# Fitting a nanobody to an S4 domain

How can a binder grip a surface where greasy side chains lie among charged ones? Covering the nonpolar groups releases water, but burying a charge without a partner is costly. This was the problem posed by a site of strands and loops on the RNA-binding S4 domain-containing protein from Alphaproteobacteria.

Target sequence: MADAPERIRIDKWLWHARFCKTRALAQELVSGKRVRVNGARIDKPGRAVGPGDVLTLRLGTDVRLVRVLDCGERRGPASEAQTLYEPLDPEP

Starting nanobody (VHH) sequence: QLQLVESGGGLVQAGGSLRLSCTASGSAYDMGWFRQGPGKEREFVASIIVASGTIYYADSVKGRFTISRDNAKNTLYLQMNSLKSEDTAVYYCAALRIFSPGDVSVHWGKGTRVTVSS

Structure prediction before any mutation:
Amino acid sequence: MADAPERIRIDKWLWHARFCKTRALAQELVSGKRVRVNGARIDKPGRAVGPGDVLTLRLGTDVRLVRVLDCGERRGPASEAQTLYEPLDPEP
Amino acid sequence: QLQLVESGGGLVQAGGSLRLSCTASGSAYDMGWFRQGPGKEREFVASIIVASGTIYYADSVKGRFTISRDNAKNTLYLQMNSLKSEDTAVYYCAALRIFSPGDVSVHWGKGTRVTVSS
């Protein structure tokens, strides 16, 4: 039977999706208020996210906008990680 | 300021079909459907990126639901087939607007109720 969509801690998701090399760096990114979920700034590394959520990630001087597609089961290779999200950066 | 008006909800027998509509008062980068069942958290159903037409579905609805959009009418549709009792929920239209990479907003409609009886 199909359950409600999985949700995952955002720090773990950032690590699964390879936006951060380690869980500790992901936790620092979130605690440093460099992440928004659906437009709202968050600071709790354990905040749950799931498919459909839109994340704004300030990664140094770059800002990435992505839609979560899947929570992922592990931190796999880059090709697997890229399947966990869709880039939403607008193009003309 | 962006207004989203859903319609098409109602009571339907299991195995039946229903079509939801959502008309937006302005432009959006992407649009989608979420739902909230009794005692459950709001969950993603489907979305479409307006410019590219890229479509995503939650696993629970793949093969049964179809999202589409009429660009001229600025209207989003959700065709729901083979409905099950677990599809009972209030369905919300959602729209994403992007003003700059660090300035996005998500707008929600008021919802339309879908009840699937067995």

All structures and binding effects here were computed, and none was measured in a laboratory. Numbering runs sequentially along each chain, without an antibody scheme. The starting nanobody, which had no reliably predicted pose, served as the first lead.

## Mutant 1

Computationally, the binder carrying L to D at position 96 and P to L at position 101 bound less well than the current lead. Neither design could be placed confidently, so contacts offered no explanation.

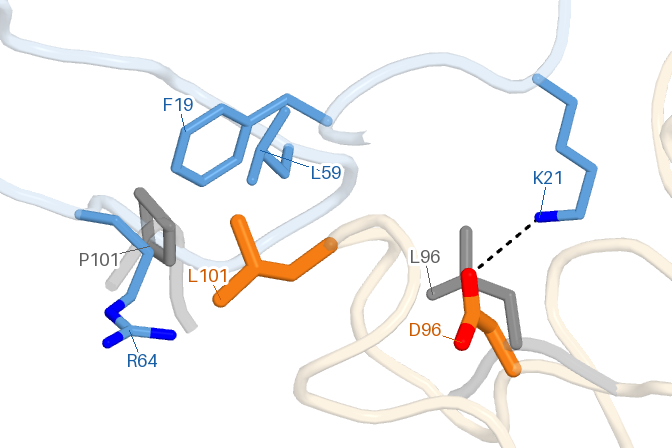
L to D at 96 and P to L at 101 (old side chains gray, new orange) near target F19, K21, L59 and R64 (blue), with the old binder laid onto the new pose. Dashes in these pictures mark polar contacts in a single prediction; some don't hold up in repeat predictions, and the text doesn't count them.

## Mutant 2

Changing I to G at position 49 and L to T at position 96 gave a predicted loss in affinity. Both mutations removed nonpolar bulk, but without a dependable pose the cause stayed unknown.

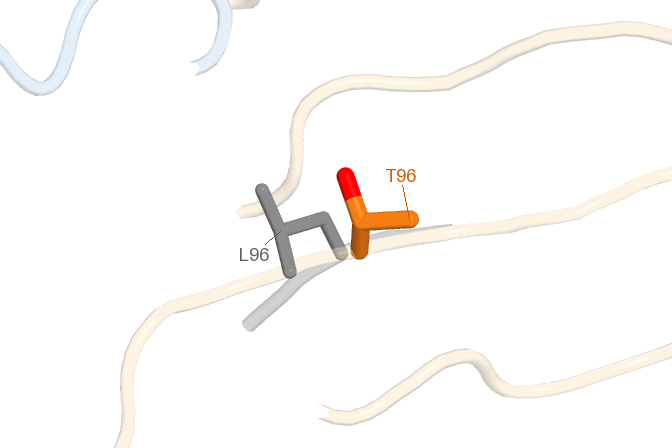
L to T at 96, with the old binder laid onto the new pose and no target residue close enough to draw.

## Mutant 3

For Y to R at position 56 with L to M at position 96, the computed verdict was unfavorable. Methionine is a mild replacement for leucine, whereas arginine adds a charge, but the uncertain placement implicated neither.

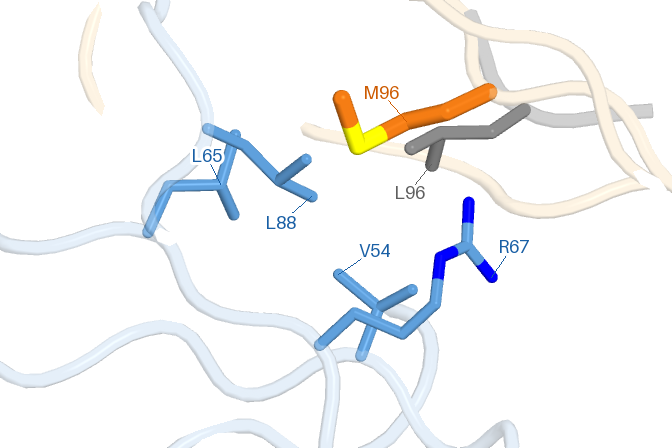
L to M at 96, near target V54, L65, R67 and L88.

## Mutant 4

The binder with Y to I at position 29 and G to W at position 102 was expected to bind about as avidly as the current lead. Its pose remained unresolved, and the starting sequence was kept.

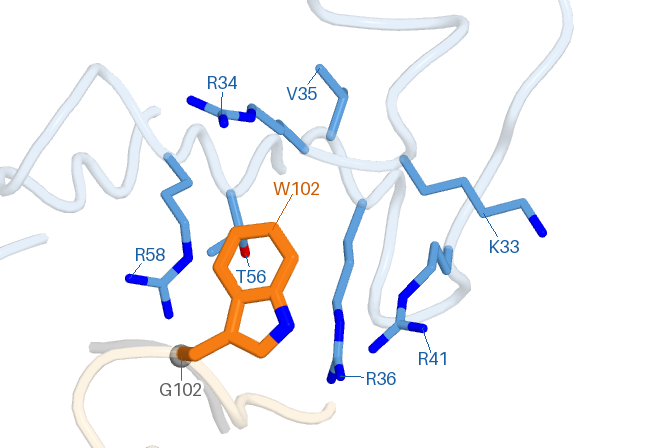
G to W at 102, near target residues including R36, T56 and R58.

## Mutant 5

With Y to H at position 29 and D to Y at position 30, predicted affinity slipped. Again there were no trustworthy contacts to interpret.

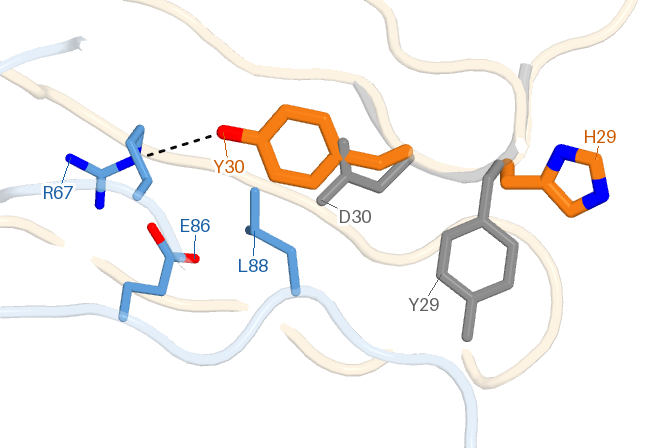
Y to H at 29 and D to Y at 30 near target R67, E86 and L88, with the old binder laid onto the new pose.

## Mutant 6

Computationally, the binder carrying A to K at position 51 and P to L at position 101 compared favorably with the current lead and replaced it. A credible pose emerged, with binder L101 against target V63 and P90, while binder K51 only grazed target E91. Leucine plausibly suited that nonpolar patch, although it had not been enough alongside the aspartate of mutant 1.

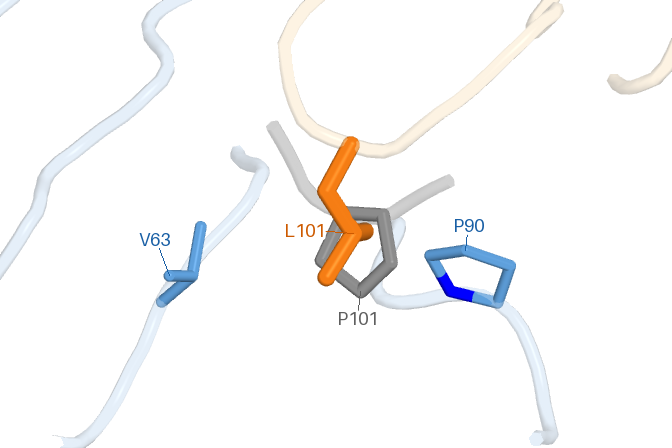
P to L at 101, near target V63 and P90.

## Mutant 7

Changing G to Q at position 102 and V to Q at position 104 brought a modelled loss in affinity. In the lead, binder G102 made a backbone hydrogen bond to target R36, and binder V104 rested on target L65. The mutant's pose was uncertain, perhaps because polar glutamine was a poor partner for that leucine.

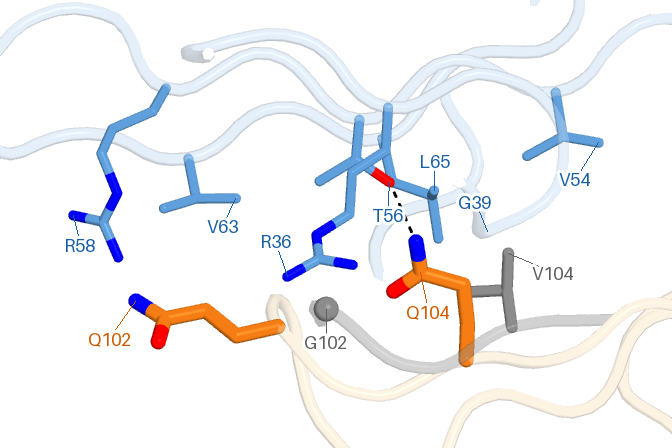
G to Q at 102 and V to Q at 104, near target residues including R36, V54 and L65.

## Mutant 8

For S to I at position 47 with V to Y at position 106, the prediction was favorable, making this the current lead. Binder S47 had merely brushed target E86, whereas I47 lay against target R67, whose long aliphatic stem can accept a nonpolar partner. Binder Y106 kept valine's contact with target N38, reached target V54 and hydrogen-bonded to the backbone of target G52.

The pose also shifted, bringing binder I98 onto target L88 and binder E43 near the like-charged target E6. Neither mutation could be credited alone.

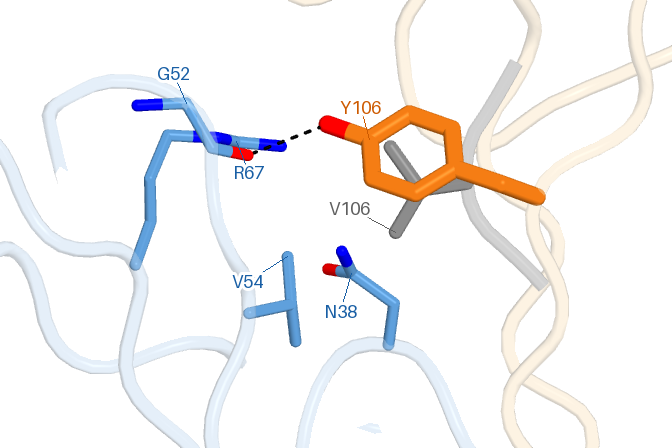
V to Y at 106, near target N38, G52, V54 and R67.

## Mutant 9

The binder with D to G at position 30 and V to L at position 104 was expected to bind less avidly than the current lead. Glycine gave up the salt bridge from binder D30 to target R67. In a different pose, binder residue 104 met target V63 instead of L65. Either change could have contributed.

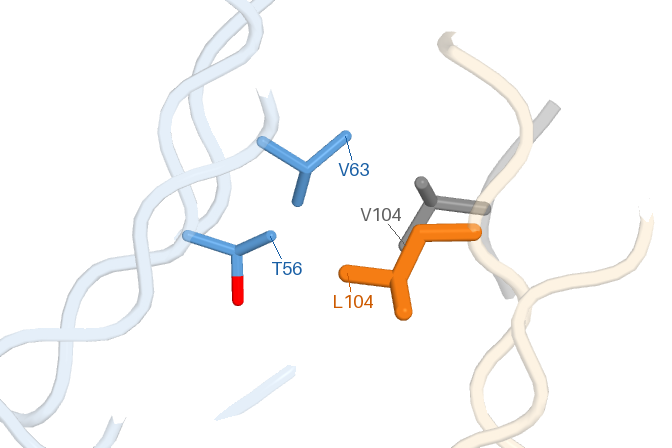
V to L at 104 near target T56 and V63, with the old binder laid onto the new pose.

## Mutant 10

With D to S at position 30 and Y to V at position 106, predicted affinity fell sharply. No reliable pose survived. Serine lacked the charge for a salt bridge to target R67, and valine lacked the reach and hydroxyl that tyrosine had offered target V54 and G52.

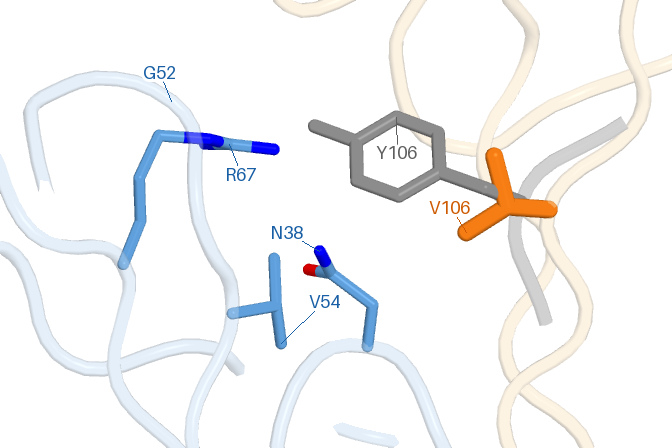
Y to V at 106, laid onto the earlier pose near target N38, G52, V54 and R67.

## Mutant 11

Computationally, the binder carrying D to Y at position 30 and L to R at position 96 bound far worse than the current lead. It could not be placed with confidence. Target R67 lost its acidic partner, and a charged residue replaced the leucine covering target V54, probably a poor match for that nonpolar spot.

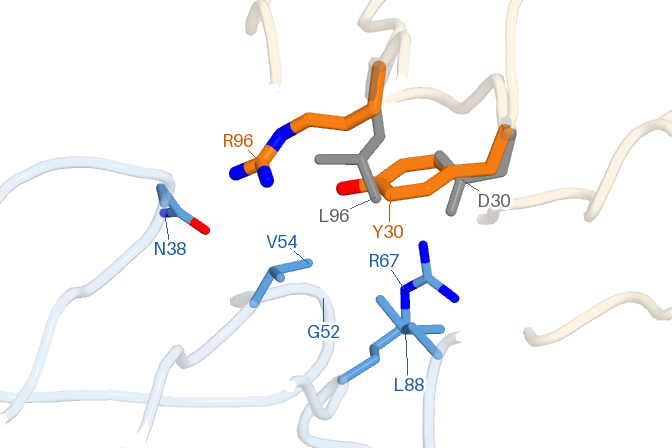
D to Y at 30 and L to R at 96, laid onto the earlier pose near target residues including V54 and R67.

## Mutant 12

Changing I to S at position 47 and L to V at position 96 gave a large predicted loss in affinity. The original side chains had leaned on target R67 and V54, respectively, and the pose became doubtful. The shorter replacements may have left gaps.

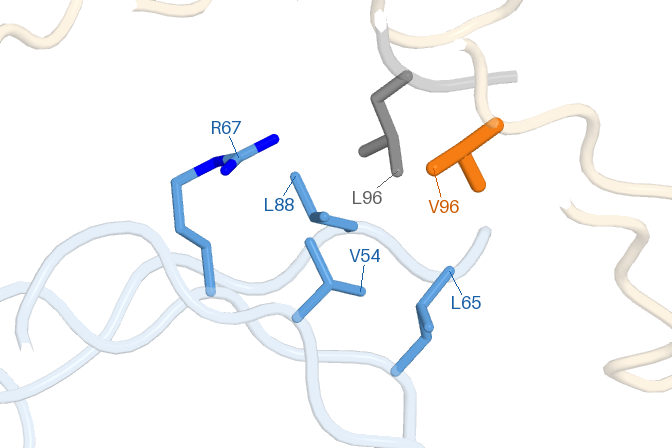
L to V at 96, near target V54, L65, R67 and L88.

## Mutant 13

For I to G at position 49, S to T at position 52, T to N at position 54 and G to W at position 102, the computed verdict was strongly favorable. All four entered the current lead.

Binder G102 had by now only skimmed target R36. W102 made a backbone hydrogen bond to it and spread across target R36, T56, R58 and V63, where a broad indole ring plausibly suited the arginines and valine. Binder N54 gained a hydrogen bond to target E86 as binder Y56 lost its own, while binder G49 and T52 had no lasting contacts. Elsewhere, binder Y29 hydrogen-bonded to the backbone of target D89, and binder V104 reached target V54.

Tryptophan looked like a major contributor, but it was not isolated, and mutant 4 had carried it without benefit.

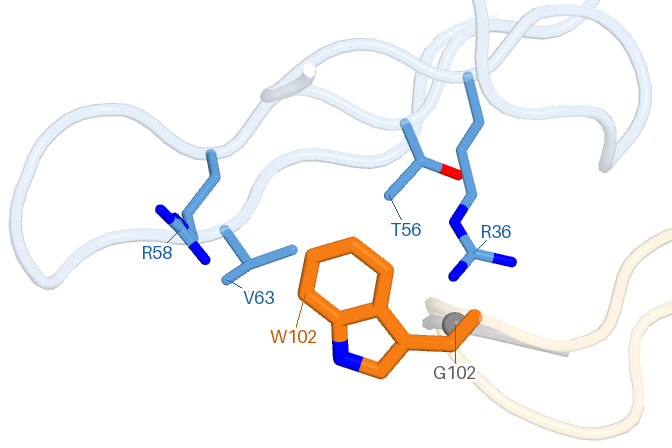
G to W at 102, near target R36, T56, R58 and V63.

## Mutant 14

The binder with I to F at position 98 and Y to T at position 106 was expected to bind far less avidly than the current lead. Its placement was unreliable. Binder I98 had nestled among target L65, L88 and P90, where a rigid ring might not fit, and threonine was probably too short to reach target G52.

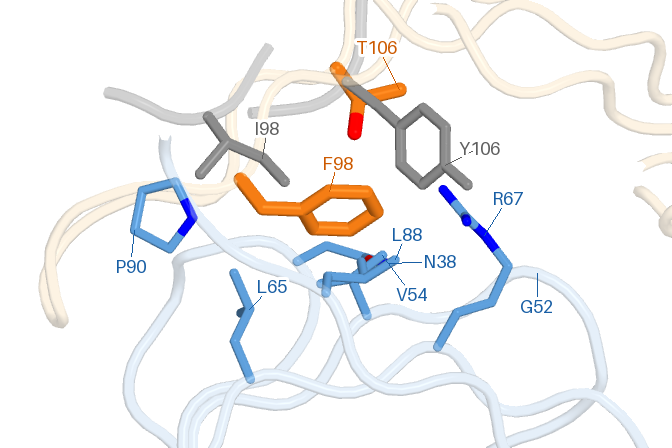
I to F at 98 and Y to T at 106, laid onto the earlier pose near target residues including G52, L65 and L88.

## Mutant 15

With D to S at position 30 and I to S at position 47, predicted affinity climbed, and this became the current lead. Binder D30 had formed a salt bridge with target R67 but also sat near the negative target E86. S30 hydrogen-bonded to that arginine, possibly relieving repulsion. Binder S47 scarcely reached target R67 and binder N54 lost its hydrogen bond, while binder Y106 settled onto target G52 and V54.

Both mutations had appeared in large losses, in mutants 10 and 12. Their partner mutations or the earlier background may have made the difference.

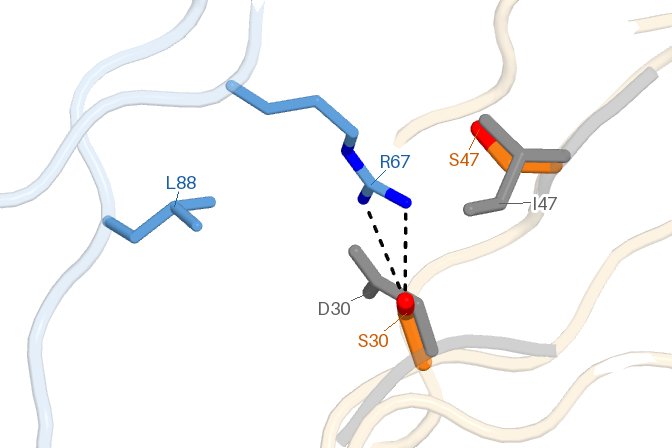
D to S at 30 and I to S at 47, near target R67 and L88.

## Mutant 16

Computationally, the binder carrying S to T at position 100 and Y to I at position 106 compared unfavorably with the current lead. Binder residue 100 grazed target P90 either way. Binder I106 retained target N38 but lost G52 and V54, including the hydrogen bond, and binder V104 also left target V54. These losses apparently outweighed a new contact between binder Y29 and target E91.

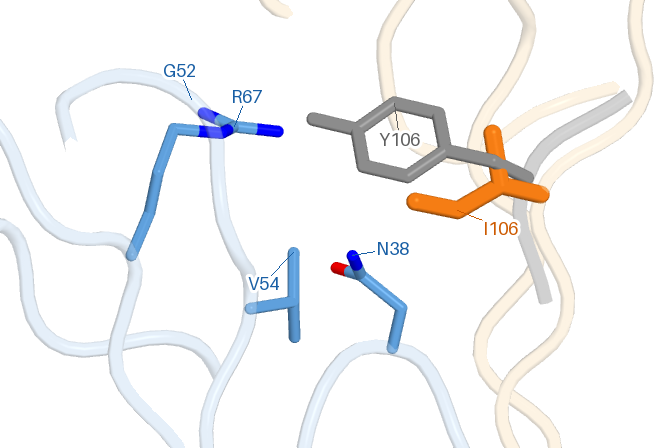
Y to I at 106, near target N38, G52, V54 and R67.

## Mutant 17

Changing W to Y at position 102 and Y to S at position 106 caused a steep modelled loss in affinity. No convincing pose remained. The smaller ring may have covered less of target R36 and R58, while serine probably could not span target N38, G52 and V54.

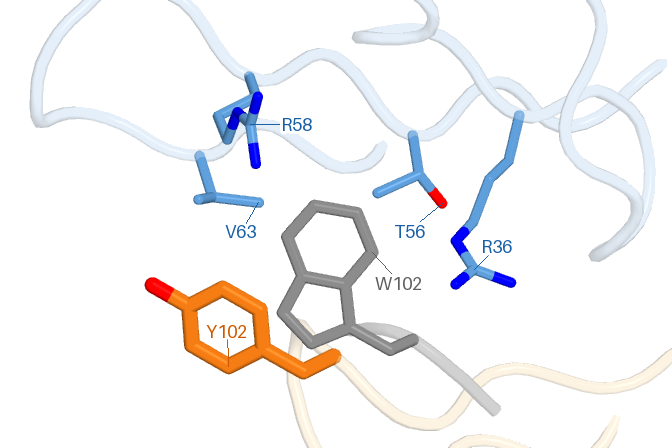
W to Y at 102, near target R36, T56, R58 and V63.

## Mutant 18

For W to G at position 102 with Y to V at position 106, the prediction was strongly unfavorable. Binder G102 only brushed the patch that tryptophan had covered, and binder V106 held just target N38. Binder L101 also lost its backbone hydrogen bond to target T56, and binder V104 left target V54, suggesting that the aromatics had steadied their neighbors.

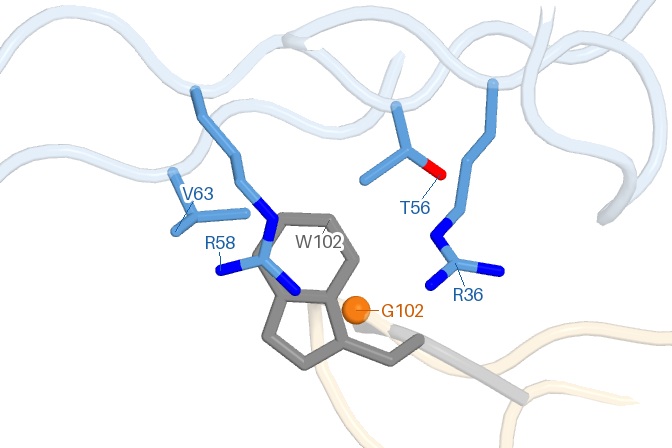
W to G at 102, near target R36, T56, R58 and V63.

## Mutant 19

The binder with K to S at position 51, N to K at position 54, I to T at position 55 and S to T at position 100 was expected to bind less avidly than the current lead. These positions had at most glancing contacts before and after, which did not explain the decline.

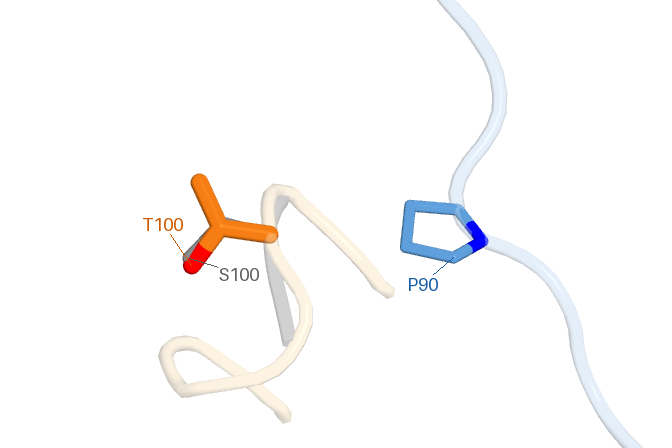
S to T at 100, near target P90.

## What this target wants

Mutant 15 was the best design, predicted to bind far better than the start. It accumulated the mutations of mutants 6, 8, 13 and 15, with position 47 returning to serine.

Final sequence: QLQLVESGGGLVQAGGSLRLSCTASGSAYSMGWFRQGPGKEREFVASIGVKTGNIYYADSVKGRFTISRDNAKNTLYLQMNSLKSEDTAVYYCAALRIFSLWDVSYHWGKGTRVTVSS

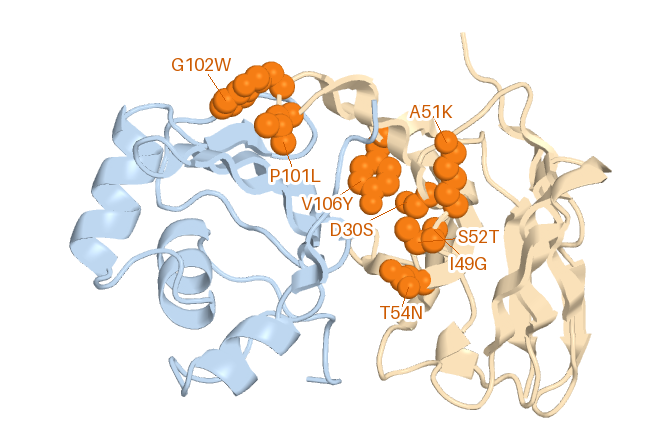
The final complex, with the target pale blue, the binder pale orange and side chains that differ from the start as orange spheres.

The predictions favored large aromatics at two binder positions: W102 across target R36, T56, R58 and V63, and Y106 over target N38, G52 and V54, with a hydrogen bond to the backbone. Aliphatic binder residues L96, I98, L101 and V104 covered the nonpolar patch of target V54, V63, L65, L88 and P90. Beside the oppositely charged target R67 and E86, the best design used a small, neutral hydrogen-bonding residue at binder position 30. Binder Y29, F34, F44 and Y56 added aromatic packing, and binder E41 formed a salt bridge with target R7.

The predictions disfavored shrinking binder W102 or Y106, replacing L96, and enlarging I98 or V104. Because mutations always came in groups, each of these preferences remains an inference.